# Fitting a nanobody to a glyoxalase-family protein

The surface that this nanobody covers is formed by one face of a helix, several neighbouring loops and short stretches of strand. It belongs to a glyoxalase/bleomycin resistance protein/dioxygenase superfamily protein from Companilactobacillus. All structures here, and all judgements of whether a substitution helps, harms or leaves binding alone, are computed rather than measured.

Target sequence: MIYVDDVDMSVEFWTEEFGANVVARQTLNGGYQNVIVGISSEVELSIFPRDYIRIYSPEVAENVPSLMFFSNDFDKLHDELISAGEITEVNGVLTFNFQDPEGNYFVVAKAE

Starting nanobody: EVQLVESGGGLVQAGGSLRLSCVASGIDVRITSMAWYRQPPGNERDWVATIFGKYASYADSVKGRFTVSRDNAKNTLYLQMNSLEPEDTATYYCWDASRRIWGQGTLVTVSS

Co-folded model of the target and the binder:
Amino acid sequence: MIYVDDVDMSVEFWTEEFGANVVARQTLNGGYQNVIVGISSEVELSIFPRDYIRIYSPEVAENVPSLMFFSNDFDKLHDELISAGEITEVNGVLTFNFQDPEGNYFVVAKAE
Amino acid sequence: EVQLVESGGGLVQAGGSLRLSCVASGIDVRITSMAWYRQPPGNERDWVATIFGKYASYADSVKGRFTVSRDNAKNTLYLQMNSLEPEDTATYYCWDASRRIWGQGTLVTVSS
Repeated sequence: MIYVDDVDMSVEFWTEEFGANVVARQTLNGGYQNVIVGISSEVELSIFPRDYIRIYSPEVAENVPSLMFFSNDFDKLHDELISAGEITEVNGVLTFNFQDPEGNYFVVAKAE
Repeated sequence: EVQLVESGGGLVQAGGSLRLSCVASGIDVRITSMAWYRQPPGNERDWVATIFGKYASYADSVKGRFTVSRDNAKNTLYLQMNSLEPEDTATYYCWDASRRIWGQGTLVTVSS
């Protein structure tokens, strides 16, 4: 899960820049909504409004995600992501990092 | 070595306009998620606006009145505040989301 100030902008980032697809939109208490985006057929990312988390689950509101995505589109993502870092090698696997609109860092690893 | 220096705050009458600046050093505002927050007297810091690449988003309370922008040549973030209301009175902070660094803040006081 990731917590964001603007759910709609985050959804636009993940769908437009990362190629994710909206899987579901869910109603939360207090009139809030979360959105689930599909990164791959087996991997989903759930995007929550930070205001909701501050009210209903304040103990986790400041948690930072730590995720690595294996991608068959490695070179394309590296060329297109706004904040794509330098390609490095970790344990024989090519990787780079990028940021989402919240400034969270994620890693893309090159799939076999 | 990263510094964010806000300026442009002051006293303004309701209905007026003000432009805040945040001069950044040690980072590249073109590829960094940057935000404005504000802290009304005696209250928590509230999100105002975010700019990241081509994306910009706003809190509902300021949408249509405030505009976030940047000048890449000056490595400077701006917040244009129009149609100011007494409830906009706060200390305004610039935020580097990637490094989780605040500026010093600039006080805006909106009189009725």

Numbering is sequential along each chain and follows no antibody scheme. The target's helix presents Met9, Glu12, Phe13, Glu16 and Glu17, and around it lie Asp5, Asp6, Ile82, Ser83 and the turn running from Gln99 to Tyr105. The nanobody's binding loops are called CDR1, CDR2 and CDR3. Each design is made from the baseline, the best design so far, and compared with it.

## The CDR serines and the CDR2 loop

The first design combines Ser33Asp in CDR1 with Ser98Glu in CDR3. Ser33 rests against the target's Pro101 and hydrogen-bonds to its backbone, while Ser98 hydrogen-bonds to the target's Gln99 and touches Tyr105. Predicted binding is much weaker, and the starting nanobody remains the baseline. The variant cannot be placed reliably, so its contacts are unknown. Both substitutions bring negative charge toward a turn that already holds Asp100 and Glu102, a plausible cost, although their effects cannot be separated.

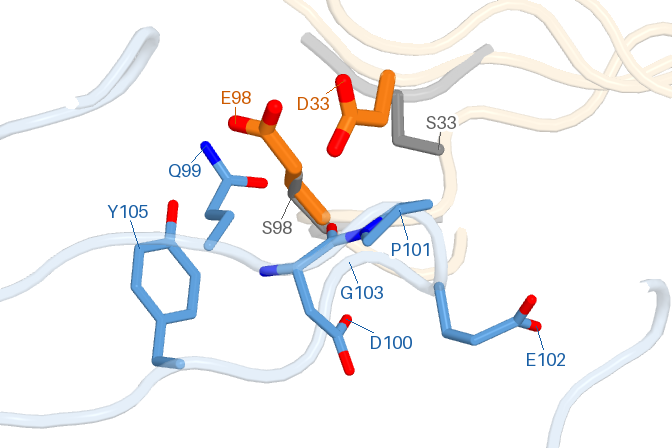
Ser33Asp and Ser98Glu are overlaid on the baseline pose near the target's Gln99, Pro101 and Tyr105, with old side chains gray, new ones orange and target residues blue. In every panel, a dashed line is a polar contact in that particular model; the discussion ignores those that don't recur across predictions.

Gly53Pro and Tyr58Ile both alter CDR2, where Gly53 grazes the target's Ile82 and Tyr58 grazes its Asp6. The pair is expected to reduce affinity greatly and is dropped. No dependable binding geometry emerges, and such faint original contacts explain little. Proline may restrict the loop's backbone, or the tyrosine ring may help support its shape.

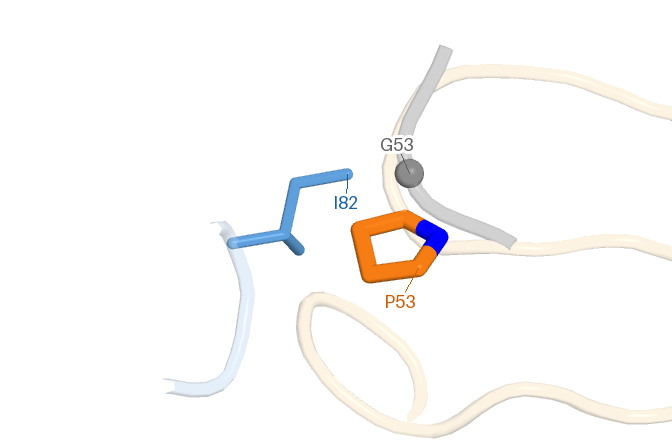
Gly53Pro is overlaid on the baseline pose beside the target's Ile82.

Ser33Val changes only the serine that bonds to the backbone of the target's Pro101. This design is predicted to bind more weakly and is set aside. Its position on the target is uncertain. Valine is uncharged but, like aspartate, lacks a hydroxyl, which suggests that a small hydrogen-bond donor suits this position.

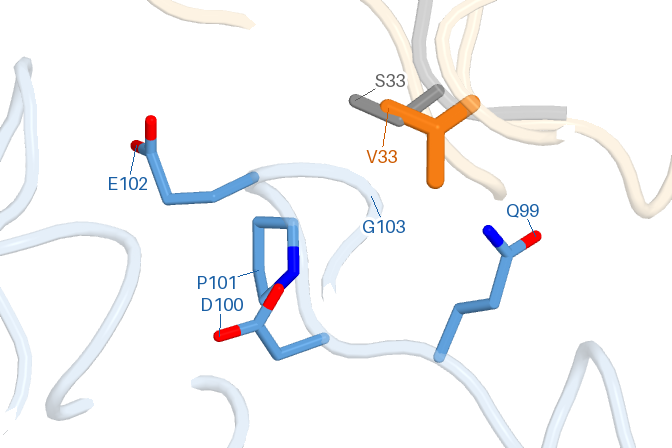
Ser33Val is shown with target residues Gln99 through Gly103.

Ser98Leu likewise replaces only the serine that meets the target's Gln99 and Tyr105. The modelled interaction gets weaker, so serine stays. There is no trustworthy structure to inspect, but leucine and glutamate are both larger than serine and lack its hydroxyl. Crowding or loss of the bond to Gln99 would fit both results.

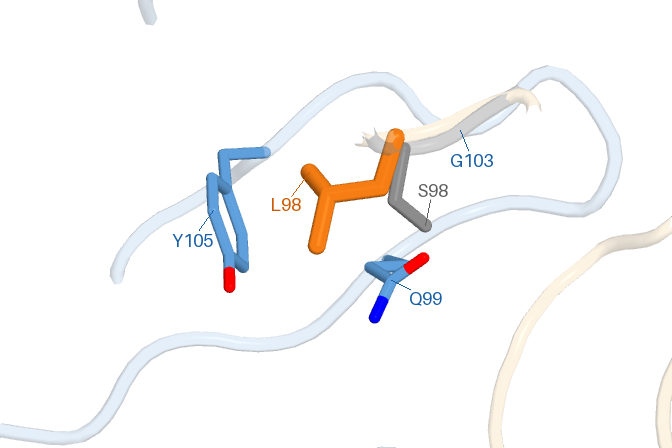
Ser98Leu appears beside the target's Gln99, Gly103 and Tyr105.

Tyr55Glu replaces a CDR2 ring that lies across the target's Met9, Glu12, Phe13, Glu17 and Ile82 and hydrogen-bonds to Glu17. It is predicted to destabilize the complex severely and is not kept. The new contacts cannot be assigned with confidence. Glutamate probably gives up broad packing while placing a negative charge among the helix's own glutamates.

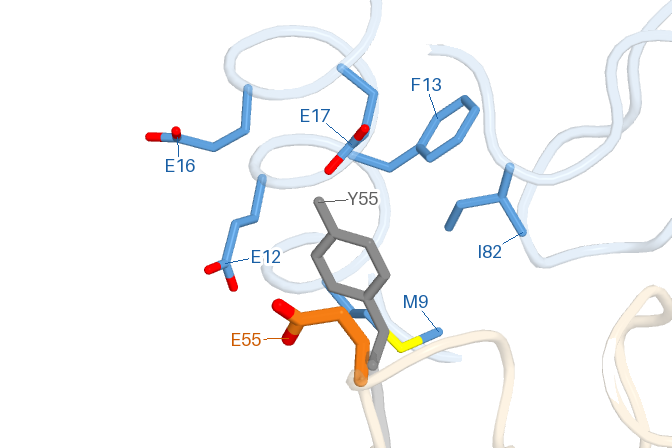
Tyr55Glu is overlaid on the baseline pose with the target's Met9, Glu12, Phe13, Glu16, Glu17 and Ile82.

## Between the helix and the Ile82 loop

The next design pairs Phe52Tyr with Ser57Gly, both in CDR2. Phe52 sits among the target's Phe13, Ile82, Ser83, Gln99, Asp100 and Pro101, while Ser57 hydrogen-bonds to the target's Asp6 and touches Met9. Predicted binding is much stronger, and this design becomes the baseline.

Tyr52 keeps most of the old packing and adds hydrogen bonds to Ser83 and the backbone of Gln99, whereas Gly57 only brushes Asp6 and Met9. Elsewhere, the nanobody's Ile31 reaches the target's Ile82, its Tyr55 meets Glu16, its Lys54 shifts a salt bridge from Glu17 to Glu16, and its Tyr37 loses a hydrogen bond to Asp5. A hydroxyl that finds polar partners while its ring stays seated is a likely source of the gain, though glycine may also let the loop settle differently.

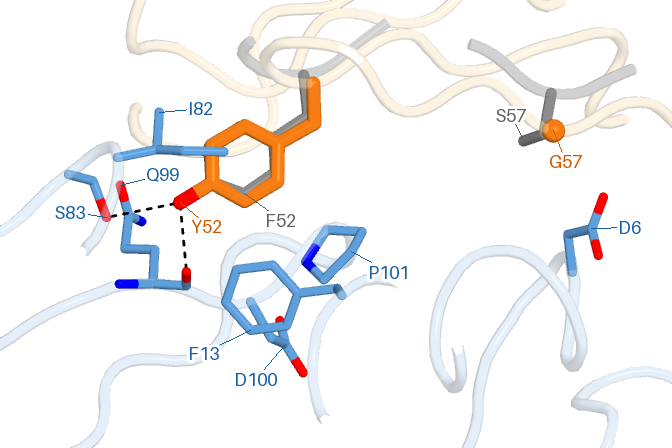
Phe52Tyr and Ser57Gly are shown with target residues including Asp6, Phe13, Ser83, Gln99 and Pro101.

Gly53His adds a side chain where CDR2 makes only glancing contact with the target's Ile82. The substitution is expected to enhance affinity and is carried forward. His53 lies against Ile82 and hydrogen-bonds to the target's Glu17, while the nanobody's Tyr55 gives up its own contact with Ile82. Histidine seems to bridge loop and helix without the backbone restriction that proline imposes.

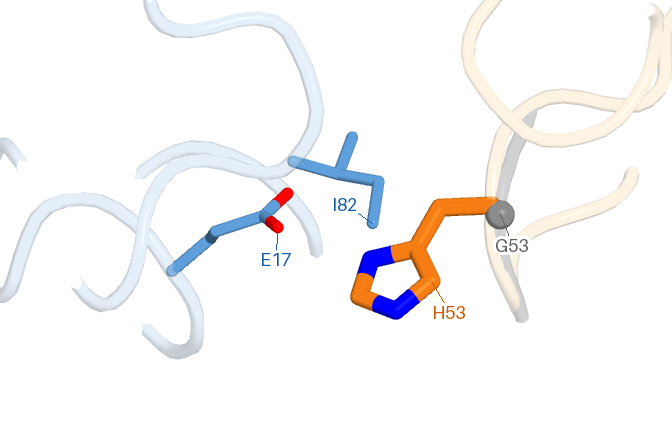
Gly53His is shown with the target's Glu17 and Ile82.

Tyr52Ile puts a branched aliphatic side chain in place of the ring that contacts the target's Phe13, Ile82 and Pro101 and bonds to Ser83 and Gln99. The modelled interaction gets far weaker, and tyrosine is retained. Although the variant has no reliable placement, isoleucine is shorter and has no polar group, so it probably loses both packing and hydrogen bonds.

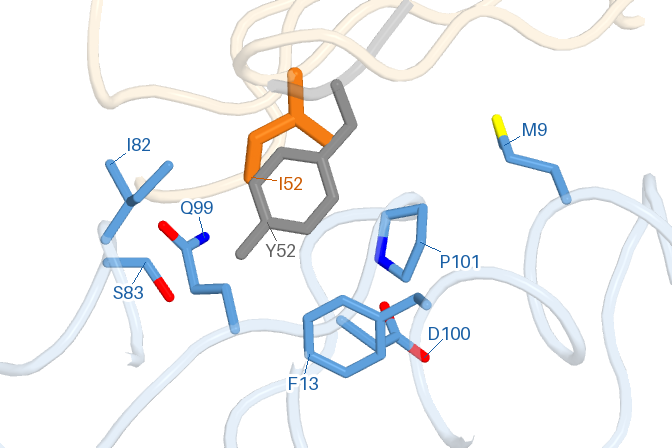
Tyr52Ile appears among target residues including Phe13, Ile82, Ser83, Gln99 and Pro101.

## Around Pro101, Glu102 and Met9

Ala97Lys lengthens a CDR3 residue that only skims the target's Pro101, Glu102 and Gly103. This design is predicted to bind more tightly and becomes the baseline. Lys97 forms salt bridges with the target's Asp5 and Glu102 and lies along Glu102, and the neighbouring Ser98 gains packing against the target's Gly103 and Tyr105. The lysine also approaches the target's Arg50, but attraction to the carboxylates apparently outweighs that repulsion.

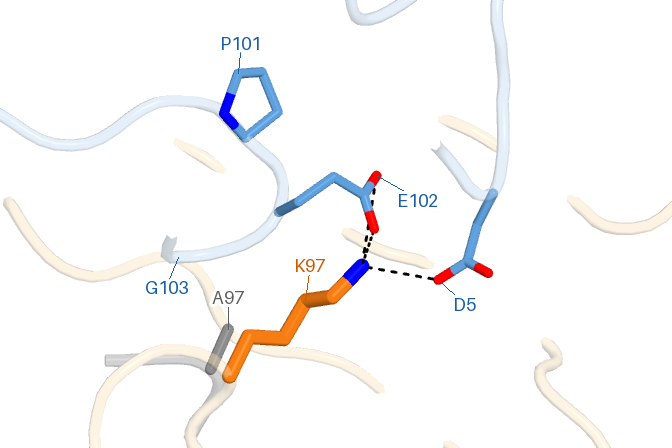
Ala97Lys is shown with the target's Asp5, Pro101, Glu102 and Gly103.

Tyr52Phe and Tyr55Leu change the CDR2 tyrosines that hydrogen-bond to the target, the first at Ser83 and Gln99 and the second at Glu17. Together they are expected to reduce affinity sharply, and neither is kept. Phe52 still touches Phe13 and Gln99 through Pro101, and Leu55 still touches Met9, Glu12 and Phe13, but the hydrogen bonds are gone. Contact with Ile82 is lost at nanobody positions 31 and 52, along with the Lys54 salt bridge and the Ser98 hydrogen bond. Nonpolar packing alone thus appears insufficient, though the loss cannot be assigned to either substitution.

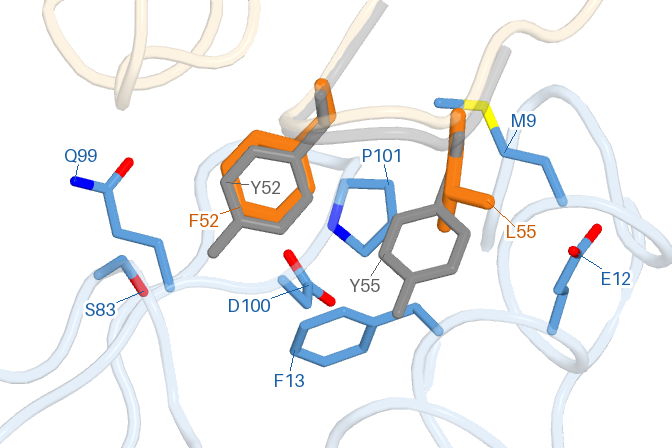
Tyr52Phe and Tyr55Leu appear with target residues including Met9, Glu12, Phe13, Ser83 and Gln99.

Thr50Asp alters a CDR2 residue that rests on the target's Met9. Predicted binding is much weaker, so the baseline stands. Asp50 touches Met9 and Asp6 but sits close to the negative charges of the target's Asp6 and Glu102. The nanobody's framework Trp47 loses contact with Asp5 and Asp6, and its Tyr52 loses packing against Gln99. Charge repulsion is the likely cause.

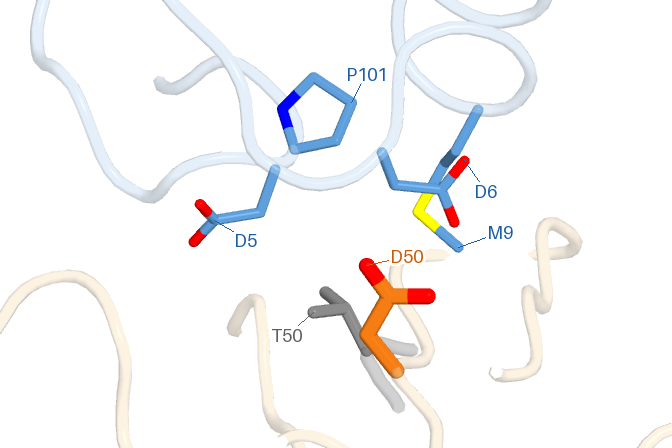
Thr50Asp is shown with the target's Asp5, Asp6, Met9 and Pro101.

## CDR1, CDR3 and the flanks of CDR2

Ile31Phe enlarges the CDR1 residue touching the target's Ile82, and Lys97His replaces the lysine that bridges the target's Asp5 and Glu102. The combination is predicted to destabilize the complex greatly and is discarded. Phe31 still meets Ile82. His97 touches Glu102 and bonds to its backbone, but forms no salt bridge, and the nanobody's Tyr52 and Ser98 lose some packing. The shorter, mostly neutral histidine is a plausible cause, although Phe31 may contribute.

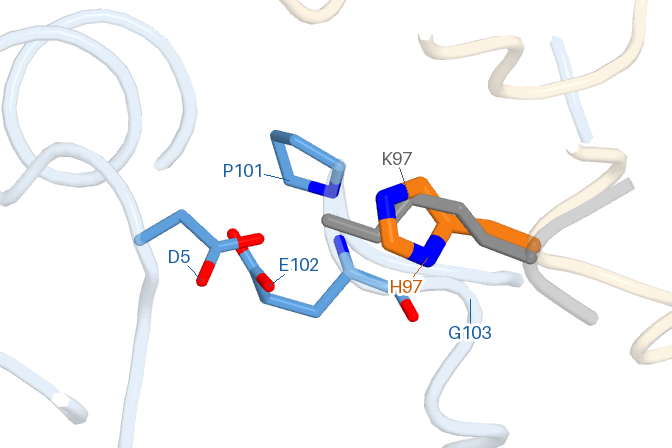
Lys97His appears beside the target's Asp5, Pro101, Glu102 and Gly103.

Val29Ile changes a CDR1 residue with no lasting target contact, and Ala56Thr changes a CDR2 residue that grazes the target's Met9. Predicted binding is essentially unchanged, and the baseline is kept. Ile29 still makes no consistent contact, and Thr56 still only grazes Met9, though the nanobody's Lys97 is no longer near the target's Arg50. These positions probably tolerate modest changes because they contribute little to the interface.

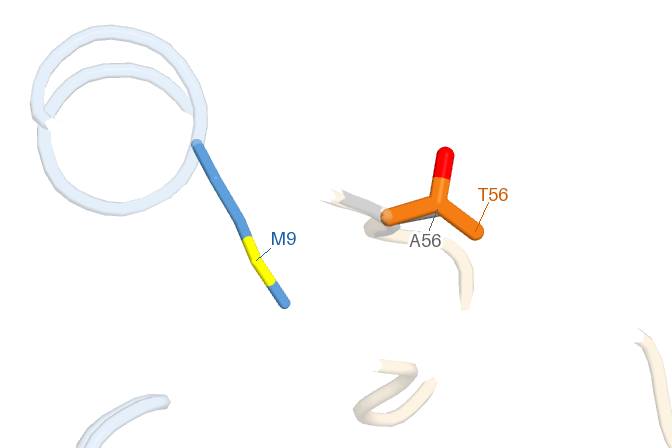
Ala56Thr is shown beside the target's Met9.

Thr50Ile and Ile51Val alter adjacent CDR2 residues, the first resting on the target's Met9 and the second scarcely reaching it. This design is predicted to bind far more weakly and is not adopted. Both new residues meet Met9 much as before, while the nanobody's Tyr52 and Ser98 lose packing against Gln99 and Tyr105, respectively. The local contacts do not explain so large a loss. Together with Thr50Asp, it hints that threonine's size and hydroxyl matter, but Val51 could also be responsible.

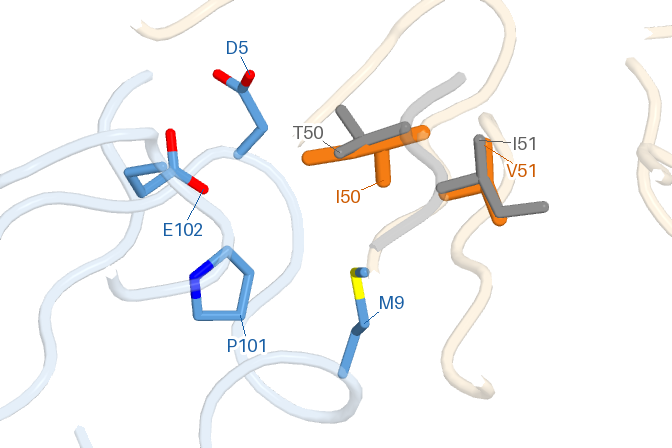
Thr50Ile and Ile51Val are shown with the target's Asp5, Met9, Pro101 and Glu102.

Ile31Leu and Lys97Asn return to the positions facing the target's Ile82 and its Asp5 and Glu102. The modelled interaction gets much weaker, leaving the baseline in place. Leu31 keeps the Ile82 contact, while Asn97 touches Glu102 and bonds to the backbone of Pro101. The nanobody's Tyr55 loses its bond to Glu17, and its Tyr52 and Ser98 lose some packing. As with histidine, a backbone hydrogen bond seems a poor exchange for salt bridges, although position 31 again changes too.

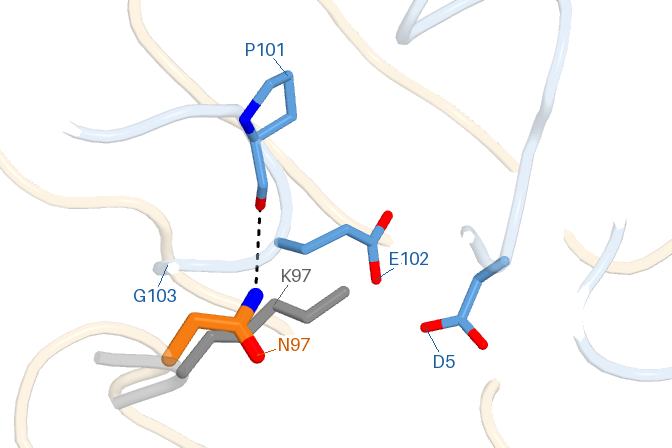
Lys97Asn is shown with the target's Asp5, Pro101, Glu102 and Gly103.

## Along the helix face

Lys54Asp reverses the charge of the CDR2 residue that pairs with the target's Glu16. It is expected to reduce affinity greatly, so lysine stays. Asp54 makes no persistent contact with the target, and the nanobody's Tyr52 loses contact with Ile82. The missing salt bridge probably explains much of this, perhaps with added repulsion from the acidic helix.

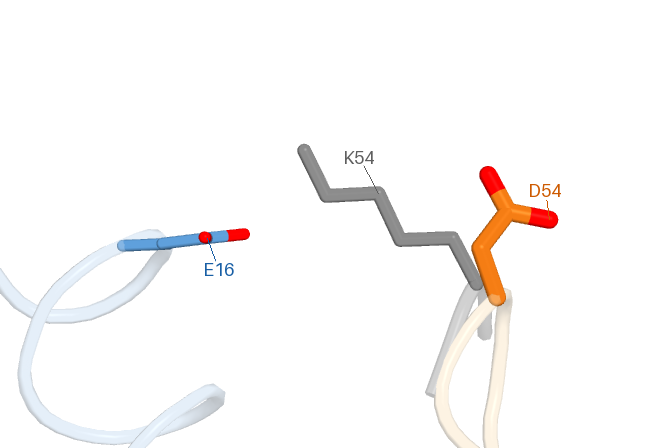
Lys54Asp appears beside the target's Glu16.

Tyr55Asn comes with Ala56Pro. In the baseline, Tyr55 covers the target's Met9, Glu12, Phe13 and Glu17, and Ala56 lightly touches Met9. Predicted binding is far weaker, and both substitutions are dropped. The bound arrangement is uncertain, but asparagine is probably too small to cover the helix, and proline may distort the loop.

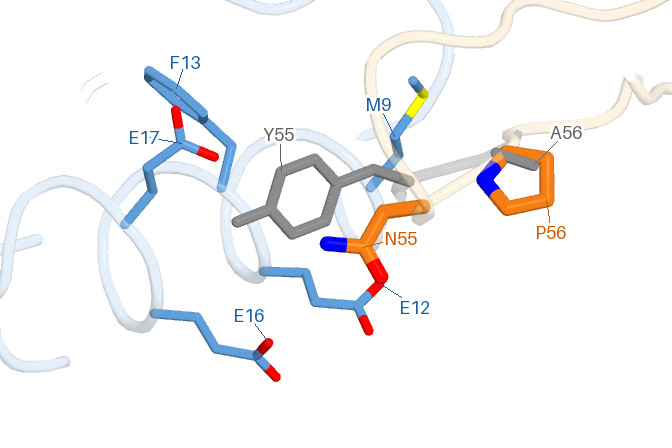
Tyr55Asn and Ala56Pro are overlaid on the baseline pose with the target's Met9, Glu12, Phe13, Glu16 and Glu17.

Tyr55Gly and Lys97Thr replace the ring on the target's helix and the lysine paired with its Asp5 and Glu102. This design is predicted to bind much more weakly and is set aside. It yields no convincing bound structure. Loss of both aromatic packing and positive charge would agree with the other substitutions at these positions, though their shares are unknown.

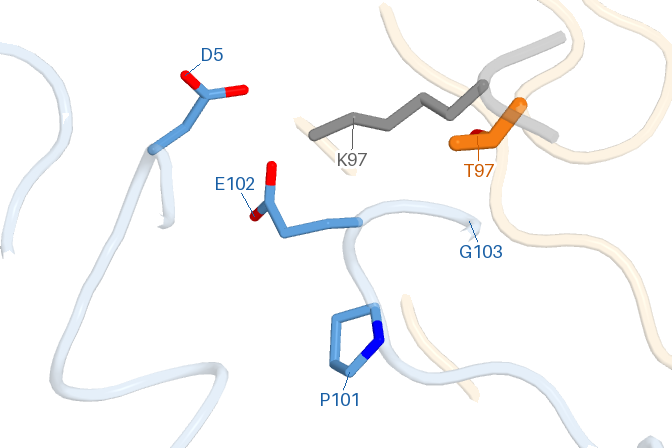
Lys97Thr is overlaid on the baseline pose with the target's Asp5, Pro101, Glu102 and Gly103.

## The interface as a whole

The best design carries Phe52Tyr, Gly53His, Ser57Gly and Ala97Lys. It is predicted to bind far more tightly than the starting nanobody, and its interface is modelled with confidence.

Final nanobody: EVQLVESGGGLVQAGGSLRLSCVASGIDVRITSMAWYRQPPGNERDWVATIYHKYAGYADSVKGRFTVSRDNAKNTLYLQMNSLEPEDTATYYCWDKSRRIWGQGTLVTVSS

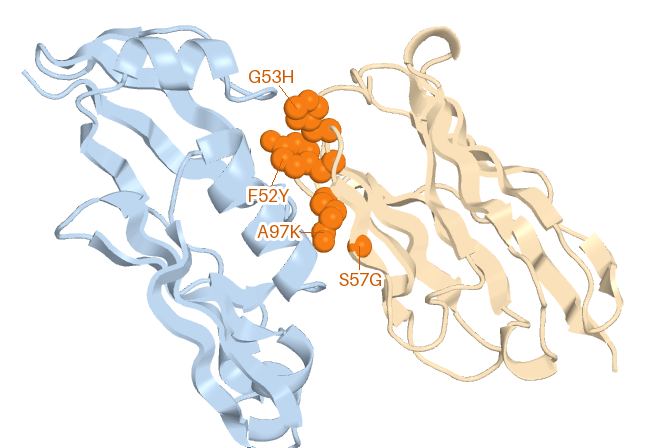
The whole final complex is shown with the target pale blue, the nanobody pale orange and the side chains that differ from the start as orange spheres.

The predictions favor a binder built around aromatic residues that also form hydrogen bonds: Tyr52 among the target's Phe13, Ile82, Ser83 and Pro101, and Tyr55 along its helix. Between them, histidine at position 53 links the target's Ile82 and Glu17. They also favor long, positive side chains facing the target's carboxylates, with Lys54 at Glu16 and Lys97 at Asp5 and Glu102. Small hydroxyl-bearing residues are preferred at nanobody positions 33, 50 and 98. Glycine at 57 is compatible with this interface, but its own contribution is never isolated.

The substitutions to avoid, by the same predictions, are those that bring negative charge to this acidic surface, remove the ring at position 52 or 55, or replace the small polar contacts with hydrophobic bulk. Prolines in CDR2 and neutral replacements for Lys97 also look unfavorable, although that evidence comes largely from paired substitutions.